# A nanobody against a PqqD family protein

Our starting design is a nanobody (VHH) that meets its target, a PqqD family protein from a Deltaproteobacteria bacterium, with its CDR2 and CDR3 loops. The structures and effects we discuss are predictions from a structural model, plausible but never measured.

Target: MRKHKMAELGKIYRRNDNFVFRQIEGETILVPIRGNVGDLDCIYSLNPVGALVWEHLDGSQDLGAIKNRIAAEYDIADDKAETDLLLFIDEMKTIAAVMIPSL

Starting design: QVQLVESGGGLVQAGDSLRLSCAASGRTENTLADGWFRQALGKEREFVAVIFGTSGATYYTDSVKGRFTISRDNAKNTVYLQMNSLKPEDTAVYYCARLLGKGSLTRISGSNFDYWGQGTQVTVSS

Predicted starting complex, target first:
Amino acid sequence: MRKHKMAELGKIYRRNDNFVFRQIEGETILVPIRGNVGDLDCIYSLNPVGALVWEHLDGSQDLGAIKNRIAAEYDIADDKAETDLLLFIDEMKTIAAVMIPSL
Amino acid sequence: QVQLVESGGGLVQAGDSLRLSCAASGRTENTLADGWFRQALGKEREFVAVIFGTSGATYYTDSVKGRFTISRDNAKNTVYLQMNSLKPEDTAVYYCARLLGKGSLTRISGSNFDYWGQGTQVTVSS
């Protein structure tokens, strides 16, 4: 278990440029840039932890570094920060909001 | 458990105004957003407006920006849709809906809203 999670924490992802980040009076919203399908229902809301993670998915930081930022900012246990982060990343991969950087 | 009841629909002429109300009953904890959707005859239900629970931030579909205003009265647990400068294209059944937060990422889509009202008909004649 720890060996498996350590491998995941070494991975690096970047935001998919097909999503637009908007912050409106304390609400963080991701909007996909999909032209011709008029389904505005594909908007996503991020809570503060999700917004923090999104801002650091820059293609250069690994998930371990992002986990440490969560734990420090929200004063929560490393196990909890790790679990929450990995679940969030799985959700972002499912909607194709993150991708592996080219190199 | 949340129950939503819309009211205020009716038949009006183009250019008129109309205010819809959505009375909510039940628990309010974990409410991320309340919204209005509409469904015209023969069309799929579409997003109209949303208001976020704590911030009061609002978001509108492009076709109603500047004409419609969503608002909330937390003391009455009621959400409103003020519709000005109505057009025949606004004719639809209007639904209010409530979305509960679902962790760090919550999809704001009609299929993801947890509670729905029965709908109220708005008909705008030319």

Numbering runs sequentially along each chain, not by an antibody scheme. CDR3 forms backbone hydrogen bonds with the target's Ile43, Ser45 and Asn47, while the binder's Leu105 rests against a strand and a helix. CDR2 lies over the target's Ile24, Glu27, Ile29 and Ile43. Every mutation is made in the incumbent, the best binder so far, and judged against it.

## CDR3 and its neighbouring loops

Does serine in place of Gly110, in CDR3, weaken binding?

Result: No, predicted binding is stronger, and this mutant becomes the incumbent. Neither residue steadily touches the target, though the binder's Leu32 now meets target Ser45. Replacing a flexible glycine may steady the loop.

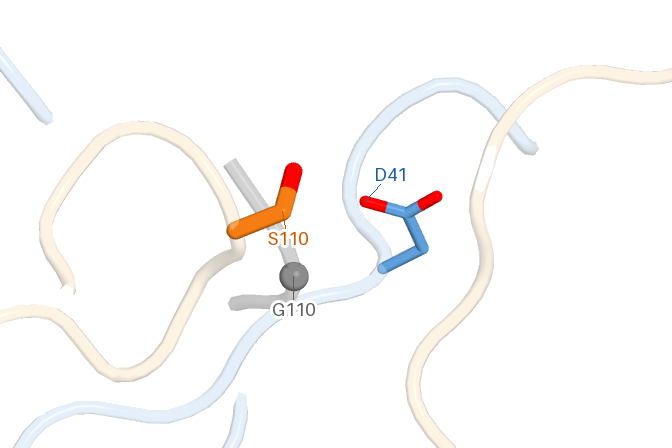
Serine in place of Gly110 near target Asp41, with the old side chain gray, the new one orange and target residues blue. Here and below, any dashes link polar atoms that lie close in one sampled model; the description keeps to bonds found in a majority of the models.

Can you tell me whether tryptophan in place of Ser104 makes binding less or more avid?

Result: More avid, the model predicts, and we keep it. The backbone bond to target Asn47 survives. Serine leaned on target Phe88, but the indole also reaches Val49, Ile70, Asp84 and Leu85, probably filling a largely greasy pocket between helices.

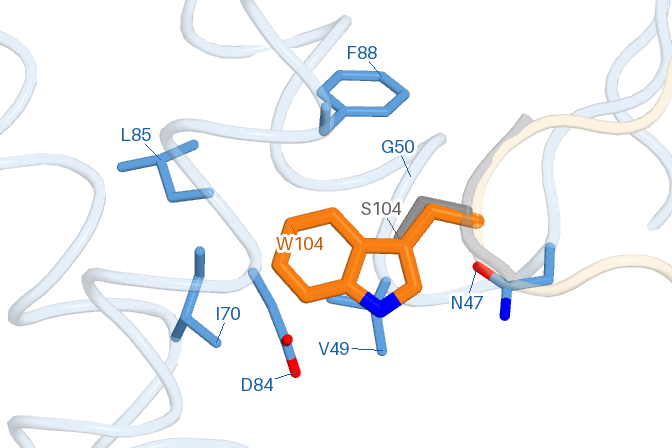
Tryptophan in place of Ser104, with target Val49, Ile70, Leu85 and Phe88.

How do isoleucine in place of Ala57 and valine in place of Ile108 affect affinity?

Result: Predicted affinity increases, and both carry forward. Ile57 adds target Arg22 to alanine's contact with Ile24. Val108 keeps the backbone bond to target Ile43 and adds Leu40, while framework residues Phe37 and Phe47 meet target Leu40 and Gly38. We cannot divide the credit.

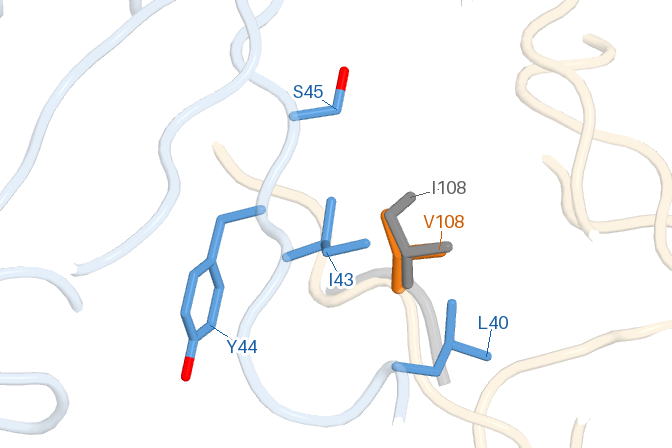
Valine in place of Ile108, with target Leu40 and Ile43.

Is binding weaker with glycine in place of Asn30, arginine in place of Gly53, asparagine in place of Thr54 and isoleucine in place of Leu99?

Result: No, it is predicted to be stronger, giving a new incumbent. Positions 30 and 99 make no steady contact, and 53 still only grazes target Glu27. Position 54 loses a backbone bond to that glutamate, while the binder's Phe52 regains contact with it. These shifts offer no clear explanation.

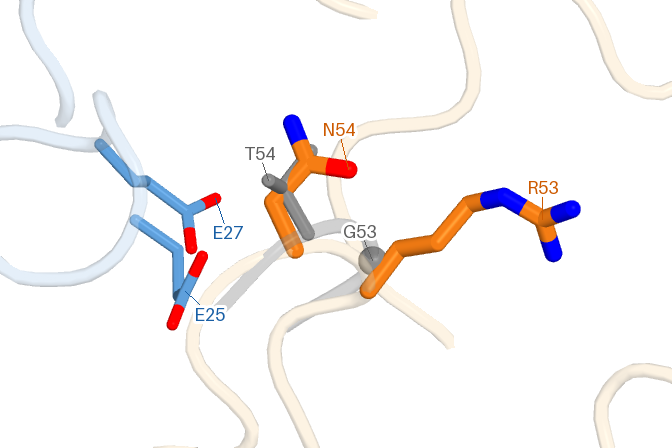
Asparagine in place of Thr54 and arginine in place of Gly53, with target Glu25 and Glu27.

With threonine in place of Trp104, is binding less or more avid?

Result: Less avid in the model, so tryptophan stays. Threonine holds the backbone bond but loses target Ile70, Asp84 and Leu85, presumably leaving the pocket underfilled.

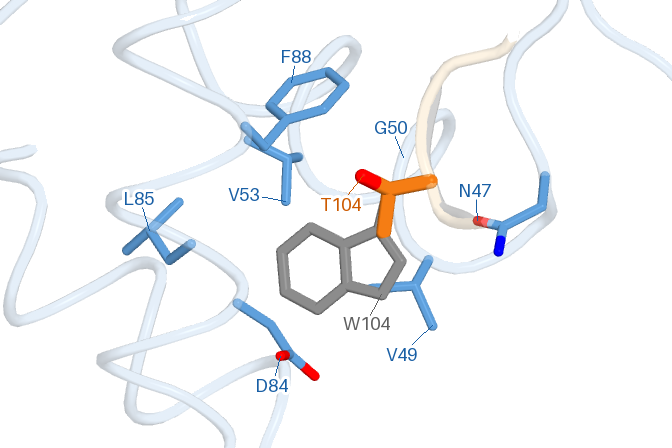
Threonine in place of Trp104, with target Asn47, Val49 and Phe88.

## The CDR2 face

What does aspartate in place of Tyr59 do to affinity?

Result: Predicted affinity decreases, and we discard the mutant. Tyrosine covers target Val37 and Ile43; aspartate keeps only Ile43, and the binder's Thr61 loses its bond to the backbone of target Gly38. A short, charged group probably suits this nonpolar patch poorly.

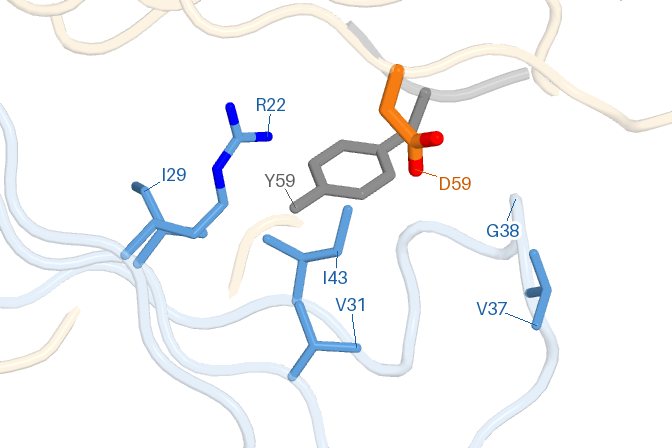
Aspartate in place of Tyr59, with target Val37, Gly38 and Ile43.

Do threonine in place of both Asn54 and Ser55, alanine in place of Tyr59 and aspartate in place of Ser110 weaken binding?

Result: Yes, the model predicts weaker binding, so none is kept. Position 55 loses its hydrogen bonds to target Glu27, Thr54 only skims that residue, and Ala59 hardly reaches target Val37 and Ile43. Asp110 stays peripheral. Any of these could contribute.

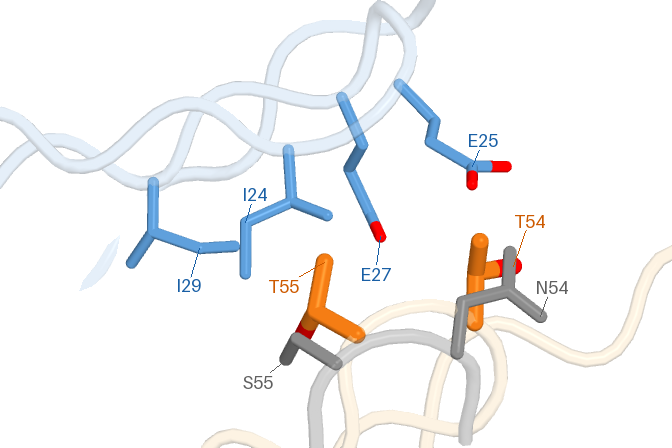
Threonine in place of Ser55 and Asn54, with target Ile24 and Glu27.

Would you expect less or more avid binding with asparagine in place of both Phe52 and Arg53?

Result: Far less avid, by prediction, and the incumbent stands. Phenylalanine lies across target Glu27, Ile29 and Ile43, whereas Asn52 merely brushes the first two. Position 53 loses its faint touch on Glu27, and the binder's Phe47, Ile57 and Tyr59 each give up a contact.

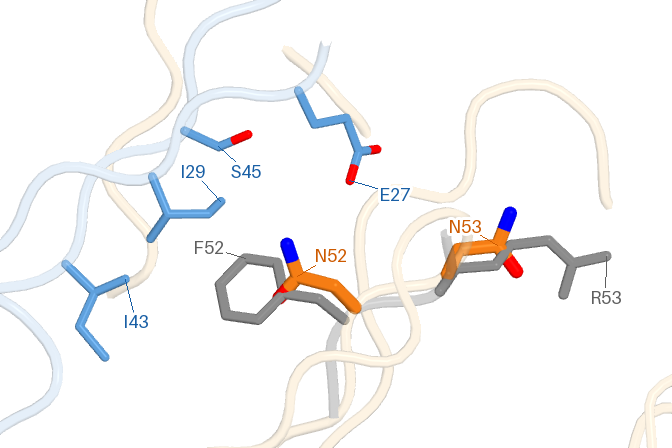
Asparagine in place of Phe52 and Arg53, with target Glu27, Ile29 and Ile43.

How does leucine in place of Arg53 affect affinity?

Result: There is no discernible predicted effect, so arginine stays. Leucine loses the glancing contact with target Glu27, apparently at little cost. This points to losing Phe52 as the likelier cause of the previous drop.

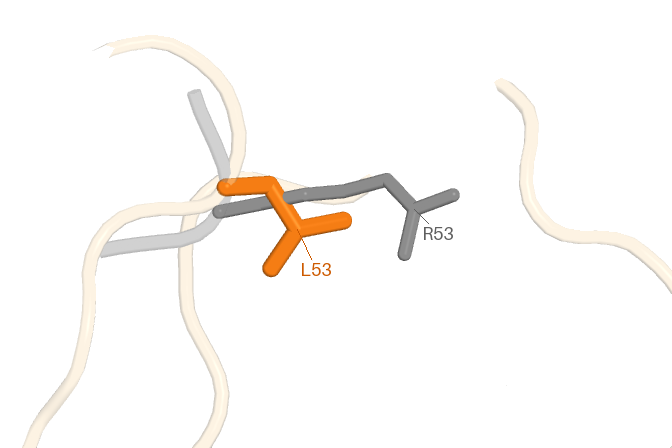
Leucine in place of Arg53, with no target residue near enough to draw.

Does asparagine in place of Ile57 make a weaker binder?

Result: Yes, weaker in the model, and we keep isoleucine. It nestles against target Arg22, Ile24 and Ile29, while asparagine scarcely touches the surface. These strands seem to prefer a nonpolar partner.

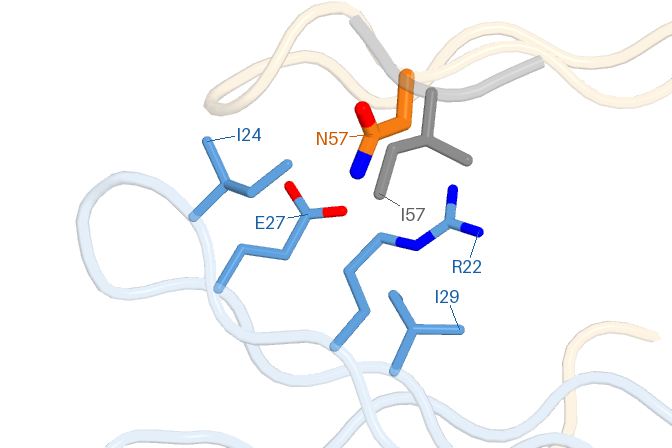
Asparagine in place of Ile57, with target Arg22, Ile24 and Ile29.

## Contacts with the target's helices and strands

Is a mutant with leucine in place of Ile57 and phenylalanine in place of Trp104 less or more avid?

Result: Less avid, as computed, and it is set aside. Leucine keeps target Ile24 but loses Arg22 and Ile29. Phenylalanine gains target Gly50 but no longer reaches Ile70 or Leu85. Both remain hydrophobic, so shape probably matters, though either could be responsible.

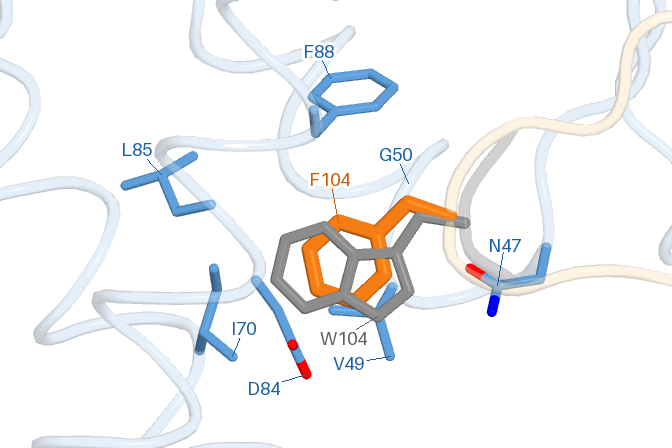
Phenylalanine in place of Trp104, with target Val49, Gly50, Ile70 and Phe88.

What happens to affinity with alanine in place of Leu105?

Result: Predicted affinity decreases, so leucine stays. It spans target Tyr44, Leu46, Phe88, Glu91 and Met92, and alanine retains only Phe88, probably leaving a hollow between strand and helix.

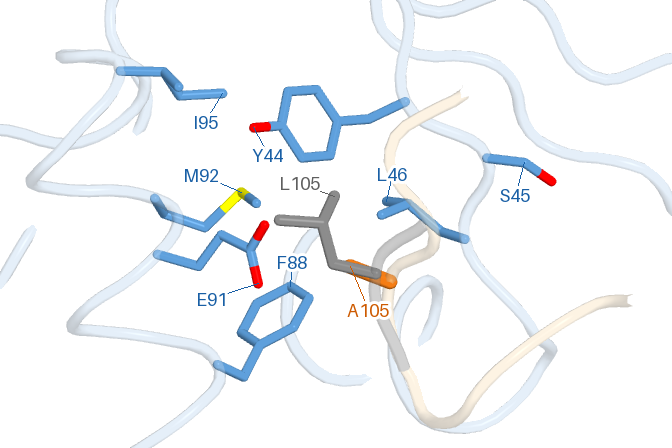
Alanine in place of Leu105, with target Tyr44, Leu46, Phe88 and Met92.

Is binding weakened by methionine in place of Phe52, alanine in place of Gly103, asparagine in place of Thr106 and arginine in place of Ser110?

Result: Yes, the prediction is weaker, and the incumbent holds. Met52 loses target Ile43. Positions 103 and 106 keep their backbone bonds, Asn106 even adds a bond to target Ser45, and Arg110 remains marginal. The missing ring is a plausible cause, but it is not isolated.

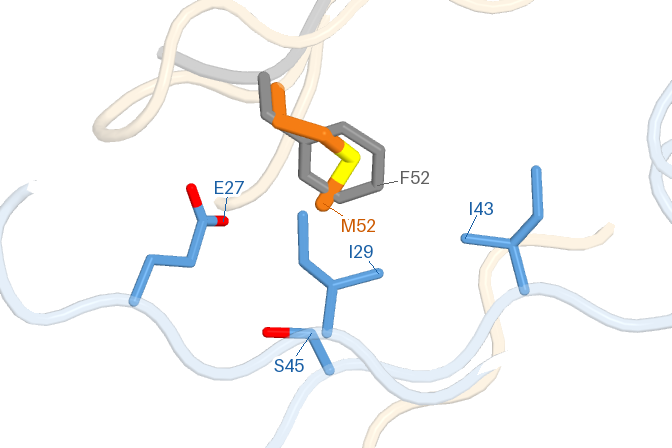
Methionine in place of Phe52, with target Glu27, Ile29 and Ile43.

## Positions across the CDR loops

Does leucine in place of Ser110 give less or more avid binding?

Result: About equally avid in the model, so serine stays. Both only graze target Leu40, which fits the idea that the earlier gain came from replacing glycine.

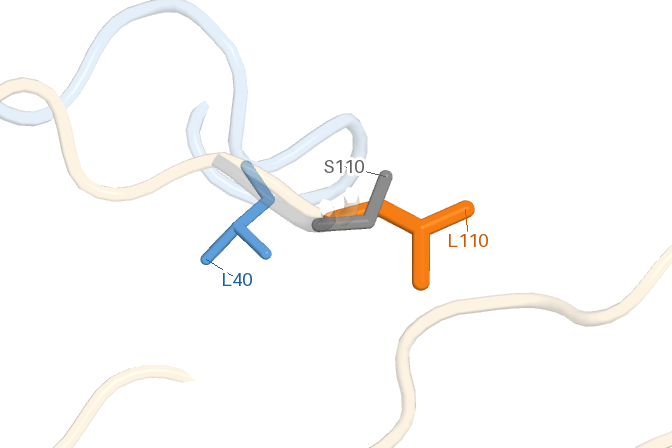
Leucine in place of Ser110, with target Leu40.

What is the effect on affinity of phenylalanine in place of Tyr59?

Result: The model finds no discernible effect, and tyrosine remains. Phenylalanine still covers target Val37 and Ile43 and adds Ile29, suggesting that the ring matters and the hydroxyl is dispensable.

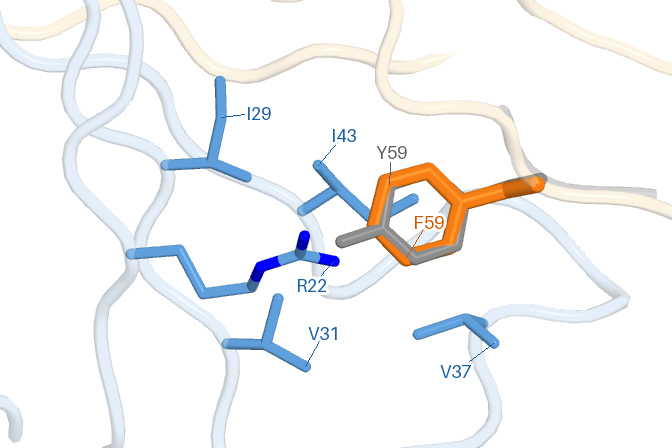
Phenylalanine in place of Tyr59, with target Ile29, Val37 and Ile43.

Does isoleucine in place of Leu32, in CDR1, weaken binding?

Result: No, predicted binding is essentially unchanged, and we keep leucine. The contact with target Ser45 loosens, so it probably contributes little.

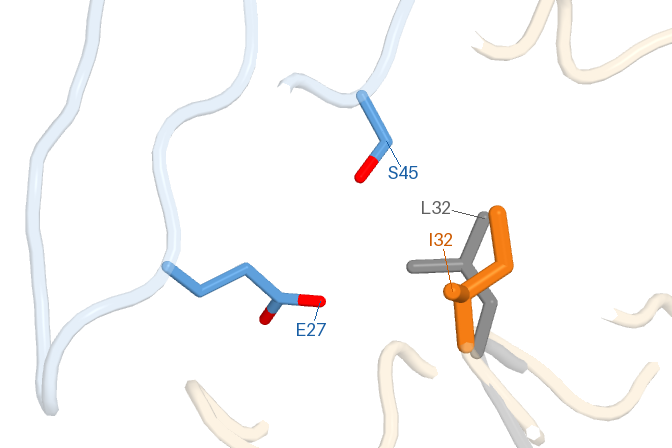
Isoleucine in place of Leu32, with target Glu27 and Ser45.

With alanine in place of Trp104 and leucine in place of Arg107, is binding less or more avid?

Result: Less avid by prediction, so neither carries forward. Alanine keeps the backbone bond but packs only against target Phe88. Leucine still meets target Tyr44 but cannot replace arginine's hydrogen bond to the backbone of target Asp41. Both losses may count.

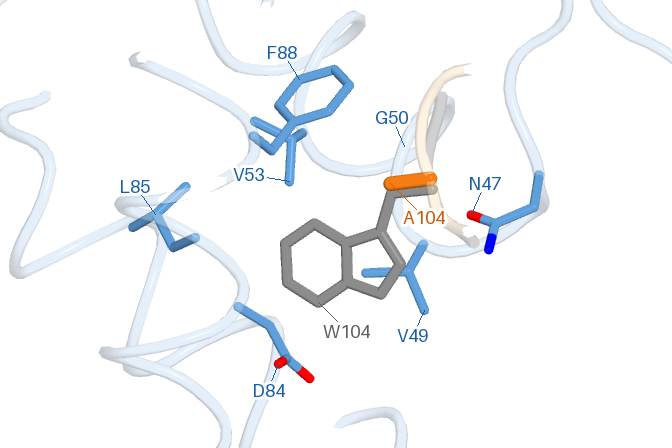
Alanine in place of Trp104, with target Asn47, Leu85 and Phe88.

How does affinity respond to asparagine in place of Ser109?

Result: Predicted affinity hardly moves, and serine stays. Serine skims target Leu40 and Asp41, asparagine only Leu40, so there seems little to lose.

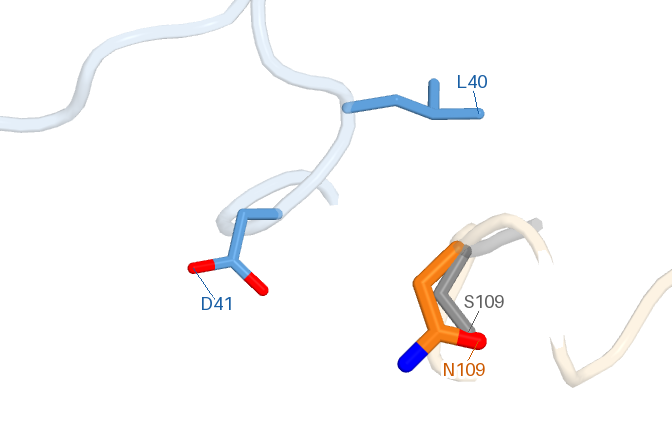
Asparagine in place of Ser109, with target Leu40 and Asp41.

Does asparagine in place of Tyr59 make a weaker binder?

Result: Yes, predicted binding weakens, and the incumbent stands. Asparagine trades packing on target Val37 for a hydrogen bond to its backbone, while the binder's Phe47 and Phe52 lose contacts. Since this neutral residue falls short as aspartate did, the missing ring probably matters more than charge.

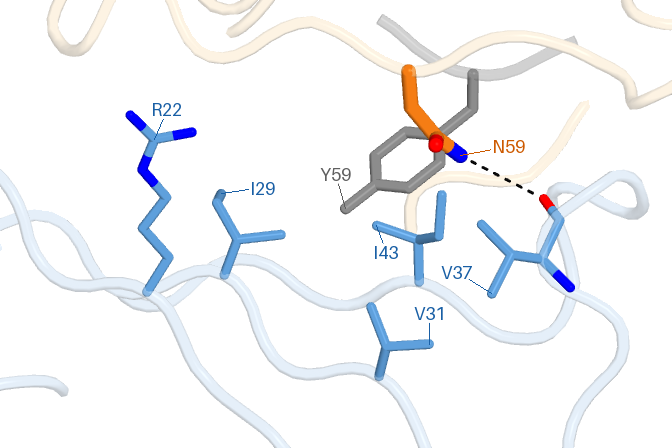
Asparagine in place of Tyr59, with target Val37 and Ile43.

## What the target wants

The best design is the incumbent from the fourth mutant, carrying Gly30, Arg53, Asn54, Ile57, Ile99, Trp104, Val108 and Ser110. It is predicted to bind far better than the start, with a confidently modelled interface.

Final design: QVQLVESGGGLVQAGDSLRLSCAASGRTEGTLADGWFRQALGKEREFVAVIFRNSGITYYTDSVKGRFTISRDNAKNTVYLQMNSLKPEDTAVYYCARILGKGWLTRVSSSNFDYWGQGTQVTVSS

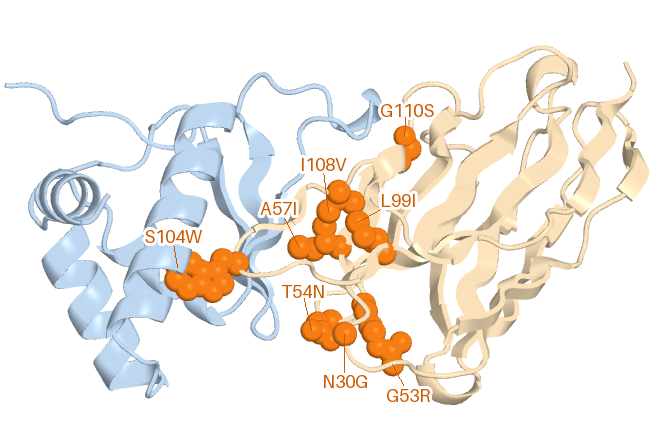
The final complex, target pale blue and binder pale orange, with side chains that differ from the start as orange spheres.

The predictions favor a CDR3 whose backbone bonds to target Ile43, Ser45 and Asn47, with tryptophan at 104 between the helices and leucine at 105 beside it. In CDR2, they favor phenylalanine at 52, isoleucine at 57 and an aromatic ring at 59, covering target Ile24, Ile29, Val37 and Ile43. The hydrogen bonds of the binder's Ser55 and Arg107 seem worth keeping, though neither is tested alone.

Binder positions 32, 53, 109 and 110 tolerate the single swaps tried, although serine is preferred to glycine at 110. Avoid small or polar replacements at the nonpolar anchors: in these predictions, an added hydrogen bond does not make up for lost packing.